User: The target is a bacterial TIGR04076 family protein: MNYTDNKVKVTVIESHCPKYKEGDVIRFVGSDLDKENSDNVCMVAMQAIYPFIYAFRRGGNLKNGPYQCIDCGETVKFNIEIDS

The starting antibody Fv, with its heavy chain (HC) and light chain (LC) each numbered sequentially, is: VH: EVQLLESGGGLVQPGGSLRLSCAASGFTFSSYDMSWVRQAPGKGLEWVSSIYDDGINTYYADSVKGRFTISRDNSKNTLYLQMNSLRAEDTAVYYCARTPNLNPPLRNAMDVWGQGTTVTVSS VL: QAVLTQPASLSASPGASASLTCTLRSGFSVGYHYMYWYQQKPGSPPQYLLRYDSDSNKQQGSGVPSRFSGSKDASANAGILLISGLQSEDEADYYCMIAHDLKRVFGGGTKLTVL

Folding the sequences together gives this model.
């Protein structure tokens, strides 16, 4: 089976949440968060979008976005793409 | 010394094609995103296109999408812009700019710019 | 569509301060964007000045004097570039920029004249 293990980049493309600004980035290397090269990580957002992050890691053929989280009635939209 | 040097500008007729190059030196080119920004005579700055450090993910202004193709060759430290179906409104000075990717305080800033190359689209 | 609007020109005296505004179109909020500023002198490429989000989240460009600073006016939905202690060399065009939807949007630019 496929052993693809891409780095993944998540970018905030729309925000109505004080925790995120457009252009904020969350980066993954394998199963690990790249803490040094990531902005804020909201765990409610991760619960909503991590399955798609994992799919990109494994070479899944998905749309890059938008993926979204609604927490406390606030919308944040993400783009997910393969990273270098 | 970090340097960006654009080339390939010139005079071209409407509907023609032109390929711009941007030679980078003094930094690890493959660790930076790159952008093209243009400036029409007497006008302001307009973002044209960006490409990520991996050379795969590309983004375009609506005004050029489908006509322009950004690319890079990290082995040659060179950024490219292929411009097809040129129009009079594409007449501008074209700058390449470096954008830090991995440094959160500098992310999305265009922190180093080239001197520009002039493209004139005229019949 | 995200649009940044800047006044076309502004004049100020040497030694004074200039406040350059960059207004984001209604329907968008400056509170959800980093504001980037660039300076361009005649015949030269732009130069990066600074990025501003808040006083605890800002960044000065390399070699940019501390008399250049950023702020936001939430009620006006605007970013602001403050230049204090104006010098004749500050006469230039100034552009604001935001990242939006994986794209970049520049304002139209302000020509600052130091008289």
């Amino acid at each position: 089976m496929n052993y693809t293990d891409n780095k993944v980049k998540v970018t905030v493309i729309e925000s109505h949440c004080p925790k995120y600004k457009e252009g904020d980035v969350i980066r993954f290397v394998g199963s690990d968060l790249d803490k040094e090269n990531s902005d804020n990580v909201c765990m409610v957002a991760m619960q909503a979008i991590y399955p798609f992050i994992y799919a990109f890691r494994r070479g899944g053929n998905l749309k890059n976005g938008p993926y979204q989280c609604i927490d406390c009635g606030e919308t944040v939209k993400f783009n997910i793409e393969i990273d270098s | 010394e970090v340097q960006l040097l654009e080339s390939g500008g010139g005079l071209v007729q409407p509907g023609g094609s032109l390929r711009l190059s941007c030679a980078a030196s003094g930094f690890t080119f493959s660790s930076y995103d790159m952008s093209w920004v243009r400036q029409a005579p007497g006008k302001g700055l307009e973002w044209v296109s960006s490409i990520y450090d991996d050379g795969i993910n590309t983004y375009y202004a609506d005004s050029v999408k489908g006509r322009f193709t950004i690319s890079r060759d990290n082995s040659k430290n060179t950024l490219y812009l292929q411009m097809n179906s040129l129009r009079a409104e594409d007449t501008a000075v074209y700058y390449c700019a470096r954008t830090p990717n991995l440094n959160p305080p500098l992310r999305n800033a265009m922190d180093v710019w080239g001197q520009g190359t002039t493209v004139t689209v005229s019949s | 569509q995200a649009v940044l609007t800047q006044p076309a020109s502004l004049s100020a005296s040497p030694g004074a301060s200039a406040s350059l505004t960059c207004t984001l179109r209604s329907g968008f909020s400056v509170g959800y964007h980093y504001m980037y500023w660039y300076q361009q002198k005649p015949g030269s490429p732009p130069q990066y000045l600074l990025r501003y989000d808040s006083d605890s989240n800002k960044q000065q460009g390399s070699g940019v004097p501390s008399r250049f600073s950023g702020s936001k006016d939430a009620s006006a939905n605007a970013g602001i570039l403050l230049i204090s202690g104006l010098q004749s060399e500050d006469e230039a065009d100034y552009y604001c920029m935001i990242a939006h939807d994986l794209k970049r949007v520049f304002g139209g630019g302000t020509k600052l004249t130091v008289l």

Model: All structures and effects on binding here are a prediction model's plausible guesses, not measurements.

User: What happens with HC L102K, in CDR-H3?

Model: The mutant ranks higher than the starting design and becomes the running best. Leucine and lysine both rest against target R27 and N37, so the contacts alone do not explain the gain. A side chain with a polar tip may suit these polar neighbours better than a purely hydrophobic one.

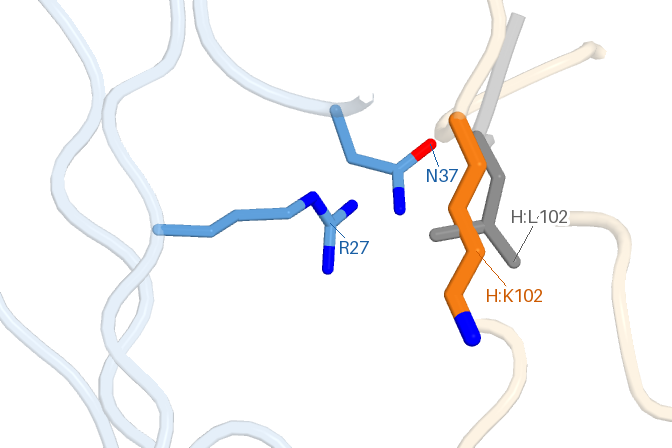
HC L102K beside target R27 and N37, with the old side chain gray, the new one orange and target residues blue. Each close-up shows one of several predicted models, with close polar atoms joined by dashes; the text counts only contacts that most of the models share.

User: How about adding HC D54N, in CDR-H2?

Model: This swap is predicted to improve binding and is carried forward. Asparagine lies against target S84 just as aspartate does, while HC N57 gains a hydrogen bond to target E81. Removing a negative charge probably helps near this acidic end of the target, which includes E81 and D83.

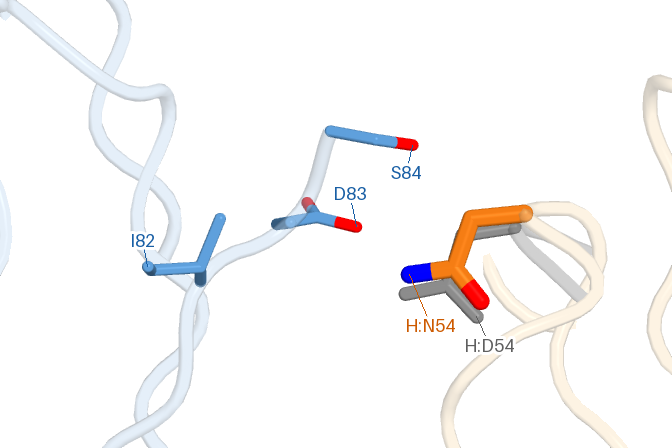
HC D54N with target I82, D83 and S84.

User: What does an aromatic ring do in CDR-H3, with HC K102Y?

Model: It ranks about the same, so lysine stays. Tyrosine keeps the contacts with target R27 and N37 without putting a positive charge beside that arginine, and HC N101 gains a hydrogen bond to target K9. Lysine and tyrosine both have a nonpolar body and a polar end, which may matter more here than charge.

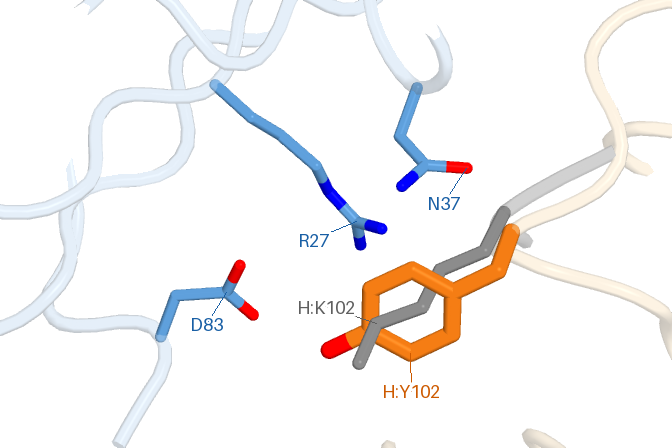
HC K102Y with target R27, N37 and D83.

User: And LC D101G, in CDR-L3?

Model: Predicted binding is essentially unchanged, and the swap is not kept. This residue hydrogen-bonds to target E22 through its backbone, which glycine does too. The aspartate side chain therefore seems to contribute little.

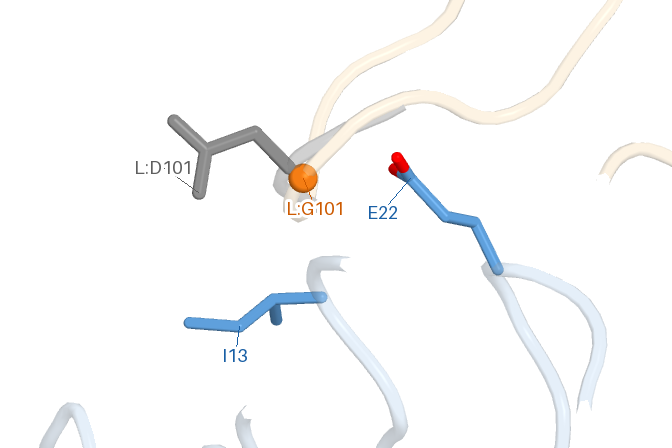
LC D101G with target I13 and E22.

User: How does LC Y34N, in CDR-L1, fare?

Model: It ranks lower than the running best, so tyrosine remains. The tyrosine sits against target K21 and D24 and forms a hydrogen bond with D24, whereas asparagine hardly reaches either. Although an amide can also make hydrogen bonds, it appears too short to replace the ring and its hydroxyl.

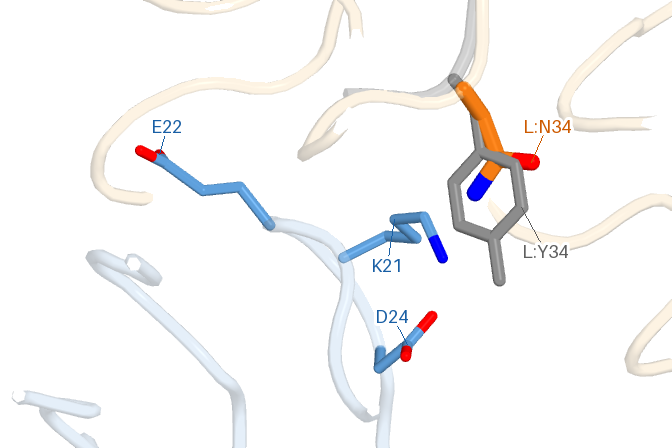
LC Y34N with target K21, E22 and D24.

User: What about LC L102Y, in CDR-L3?

Model: The swap is predicted to impair binding and is dropped. Leucine nestles against target T11, I13 and N79. Tyrosine keeps the I13 contact and hydrogen-bonds to N79, but no longer fits closely against T11 or N79. HC Y59 also loses its hydrogen bond to target E81. These losses seem to outweigh the disappearance of like-charge pairings between HC D53 and target D83, and between HC K102 and target R27. This strand surface probably suits the smaller, branched side chain.

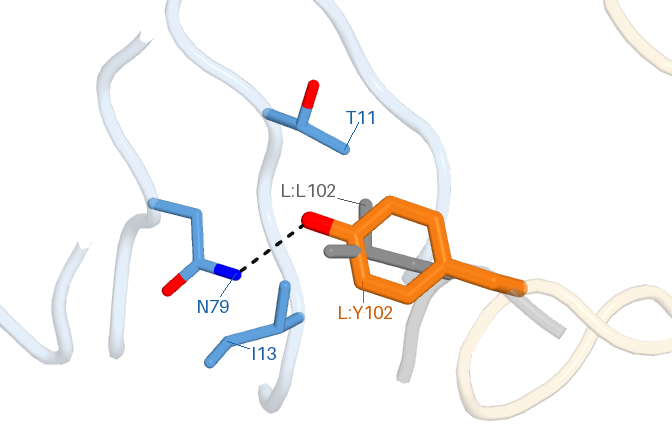
LC L102Y with target T11, I13 and N79.

User: What comes of a positive charge in CDR-H2, with HC N54K?

Model: The mutant is about level with the running best, which keeps asparagine. Lysine still touches target S84 but comes near the like charge of target K7. HC Y52 gains a hydrogen bond to target K9 and contact with S84, and HC I56 bonds to target S84 backbone to backbone. Meanwhile, HC K102 parts from target R27. Since asparagine and lysine do equally well, the earlier gain at HC position 54 likely comes from removing the acid.

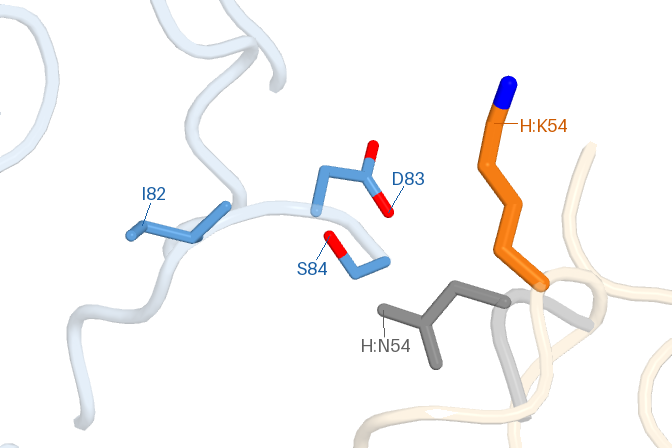
HC N54K with target I82, D83 and S84.

User: Where does HC A109I, in CDR-H3, rank?

Model: About the same, and alanine is retained. Neither side chain has a lasting contact with the target. Nearby, the HC N103 backbone gains a hydrogen bond to target N37 and HC K102 loses touch with target R27, with no evident net benefit.

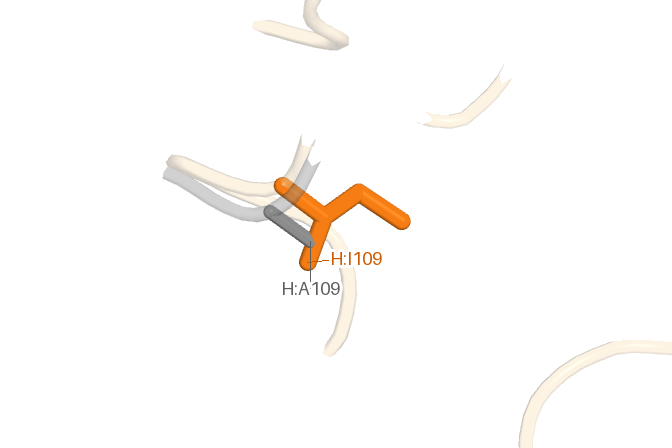
HC A109I, with no target residue near enough to be drawn.

User: What is the effect of HC Y52D, in CDR-H2?

Model: It is predicted to improve binding, making this mutant the running best. Tyrosine lies against target K9 and E81 and hydrogen-bonds to E81. Aspartate trades those contacts for a salt bridge with K9, although it also sits near the negative charge of target D83.

The rest of the loop adjusts. HC N54 gains a hydrogen bond to the backbone of target D83, HC I56 meets target S84, and HC N57 leans on target E81 instead of hydrogen-bonding to it. The salt bridge and the loop's new fit plausibly more than repay the lost ring.

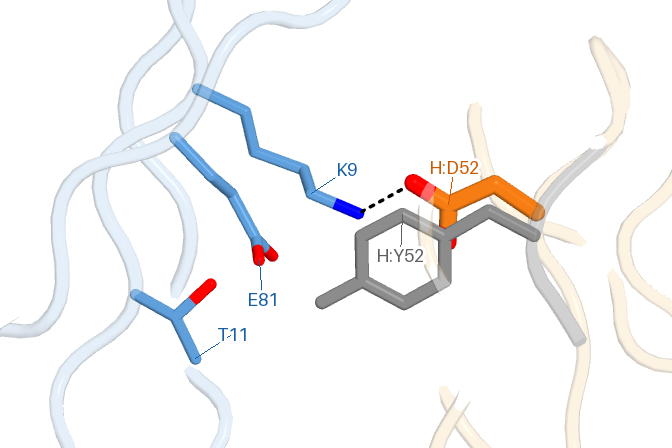
HC Y52D with target K9, T11 and E81.

User: How does LC H33Y, in CDR-L1, compare?

Model: The ranking hardly moves, so histidine stays. Both rings lie against target E22, and tyrosine adds a hydrogen bond to it. That glutamate already bonds to LC H100 and the LC D101 backbone, so another partner may add little.

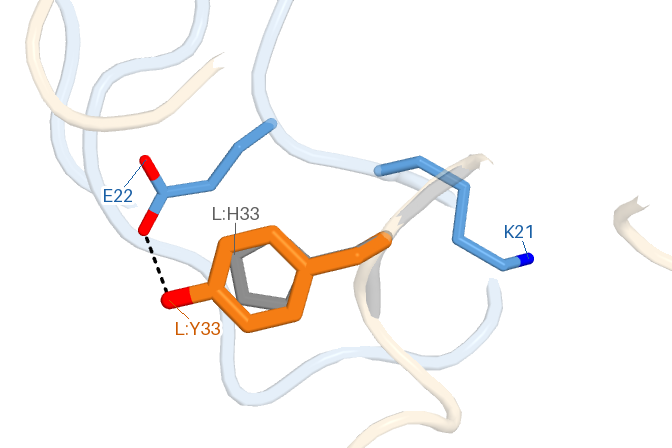
LC H33Y with target K21 and E22.

User: And LC D101T, back in CDR-L3?

Model: It is predicted to be neutral for binding and is left out. Threonine preserves the backbone hydrogen bond to target E22, while HC N101 picks up a hydrogen bond to target R27. Aspartate, glycine and threonine all fare alike, consistent with a position that works through its backbone.

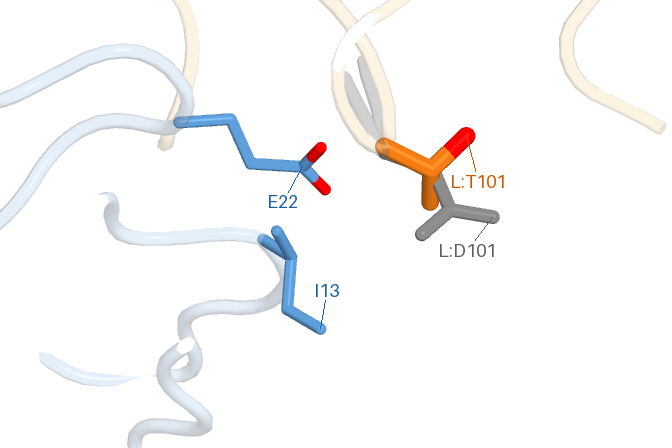
LC D101T with target I13 and E22.

User: What does a larger ring do in CDR-H2, with HC Y59W?

Model: This mutant ranks lower and is set aside. In the running best, the tyrosine hydrogen-bonds to target K9 and E81 and rests against E81. Tryptophan only grazes them, and HC N54 loses its bond to the backbone of target D83. A new hydrogen bond from HC N101 to target R27 does not compensate. The site seems to depend on tyrosine's shape and hydroxyl, which can both donate and accept hydrogen bonds.

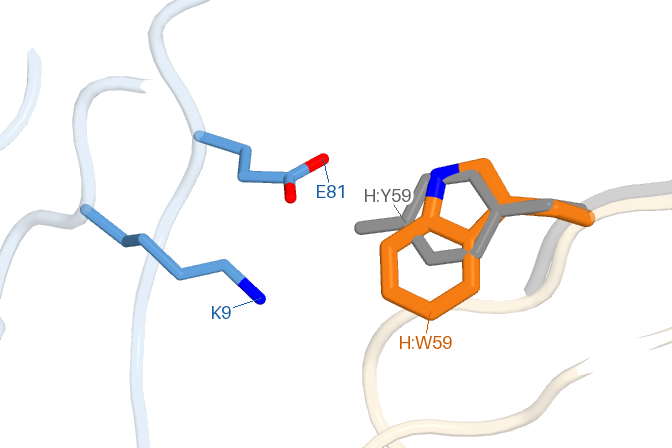
HC Y59W with target K9 and E81.

User: How about HC I56L, in the same loop?

Model: It roughly ties with the running best, and isoleucine remains. The contact shifts from target S84 with isoleucine to target I82 with leucine, apparently an even trade between similar hydrophobic side chains.

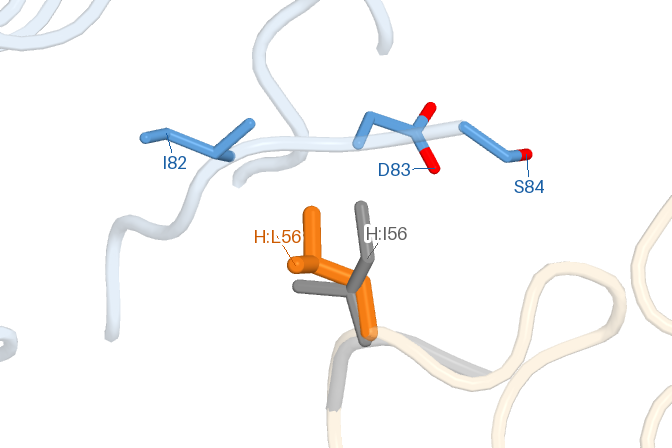
HC I56L with target I82, D83 and S84.

User: What follows from LC A99F, in CDR-L3?

Model: Predicted binding stays much the same, so the swap is not adopted. Alanine only brushes target E22, whereas phenylalanine reaches target T11 and G23. The LC D101 backbone exchanges its hydrogen bond to target E22 for one to the backbone of target I13, and HC N101 bonds to target R27 through its side chain instead of its backbone. The added bulk seems to rearrange the interface without improving it.

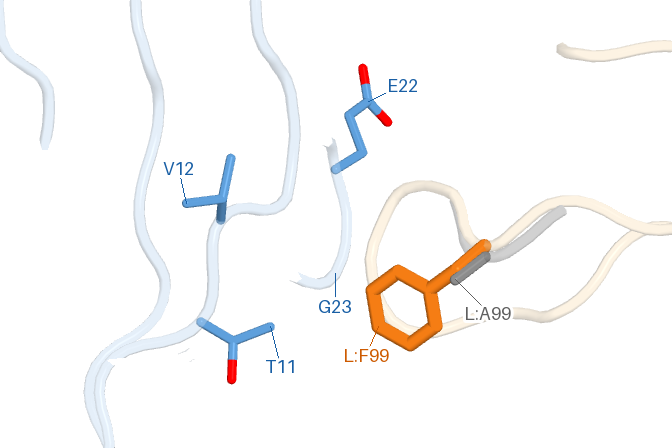
LC A99F with target T11, V12, E22 and G23.

User: And LC Y32S, in CDR-L1?

Model: The mutant ranks on a par with the running best, which stays as it is. Tyrosine lies along target S15, H16 and C17, while serine instead hydrogen-bonds to the S15 backbone. Both keep a backbone-to-backbone bond with target E22, and the LC G31 backbone gains a hydrogen bond to target K21. The new polar contacts may offset the loss of the ring.

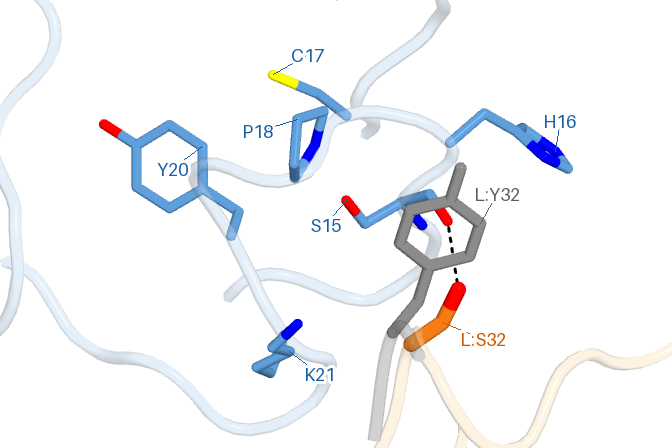
LC Y32S with target S15, H16, C17, P18, Y20 and K21.

User: Which design is best overall?

Model: The one carrying HC Y52D, D54N and L102K, with the LC unchanged. It ranks far higher than the start, and its interface is predicted with confidence.

Its sequence is: VH: EVQLLESGGGLVQPGGSLRLSCAASGFTFSSYDMSWVRQAPGKGLEWVSSIDDNGINTYYADSVKGRFTISRDNSKNTLYLQMNSLRAEDTAVYYCARTPNKNPPLRNAMDVWGQGTTVTVSS VL: QAVLTQPASLSASPGASASLTCTLRSGFSVGYHYMYWYQQKPGSPPQYLLRYDSDSNKQQGSGVPSRFSGSKDASANAGILLISGLQSEDEADYYCMIAHDLKRVFGGGTKLTVL

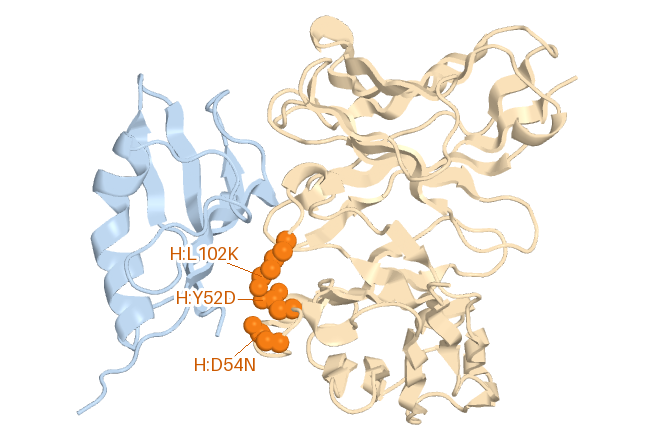
The whole final complex, with the target pale blue, the binder pale orange and the side chains that differ from the start as orange spheres.

User: What does this target want from a binder?

Model: The predictions favor a CDR-H2 matched to the charged patch around target K9 and E81: aspartate at HC 52 for the salt bridge, tyrosine at HC 59 for hydrogen bonds to both, and a non-acidic residue such as asparagine at HC 54. At HC 102, beside target R27 and N37, they favor a polar-tipped lysine or tyrosine over leucine. They also favor tyrosine at LC 34 to reach target K21 and D24, and leucine at LC 102 against target T11, I13 and N79.

The modelled interface further includes salt bridges from HC R107 to target D39 and from LC D53 to target K21, and a hydrogen bond from LC H100 to target E22, though no mutant tests these. HC 56 and 109 and LC 32, 33, 99 and 101 tolerate the swaps tried, but their new contacts bring no clear gain. For predicted binding, the things to avoid are aspartate at HC 54, a short side chain at LC 34, and bulkier replacements at HC 59 or LC 102.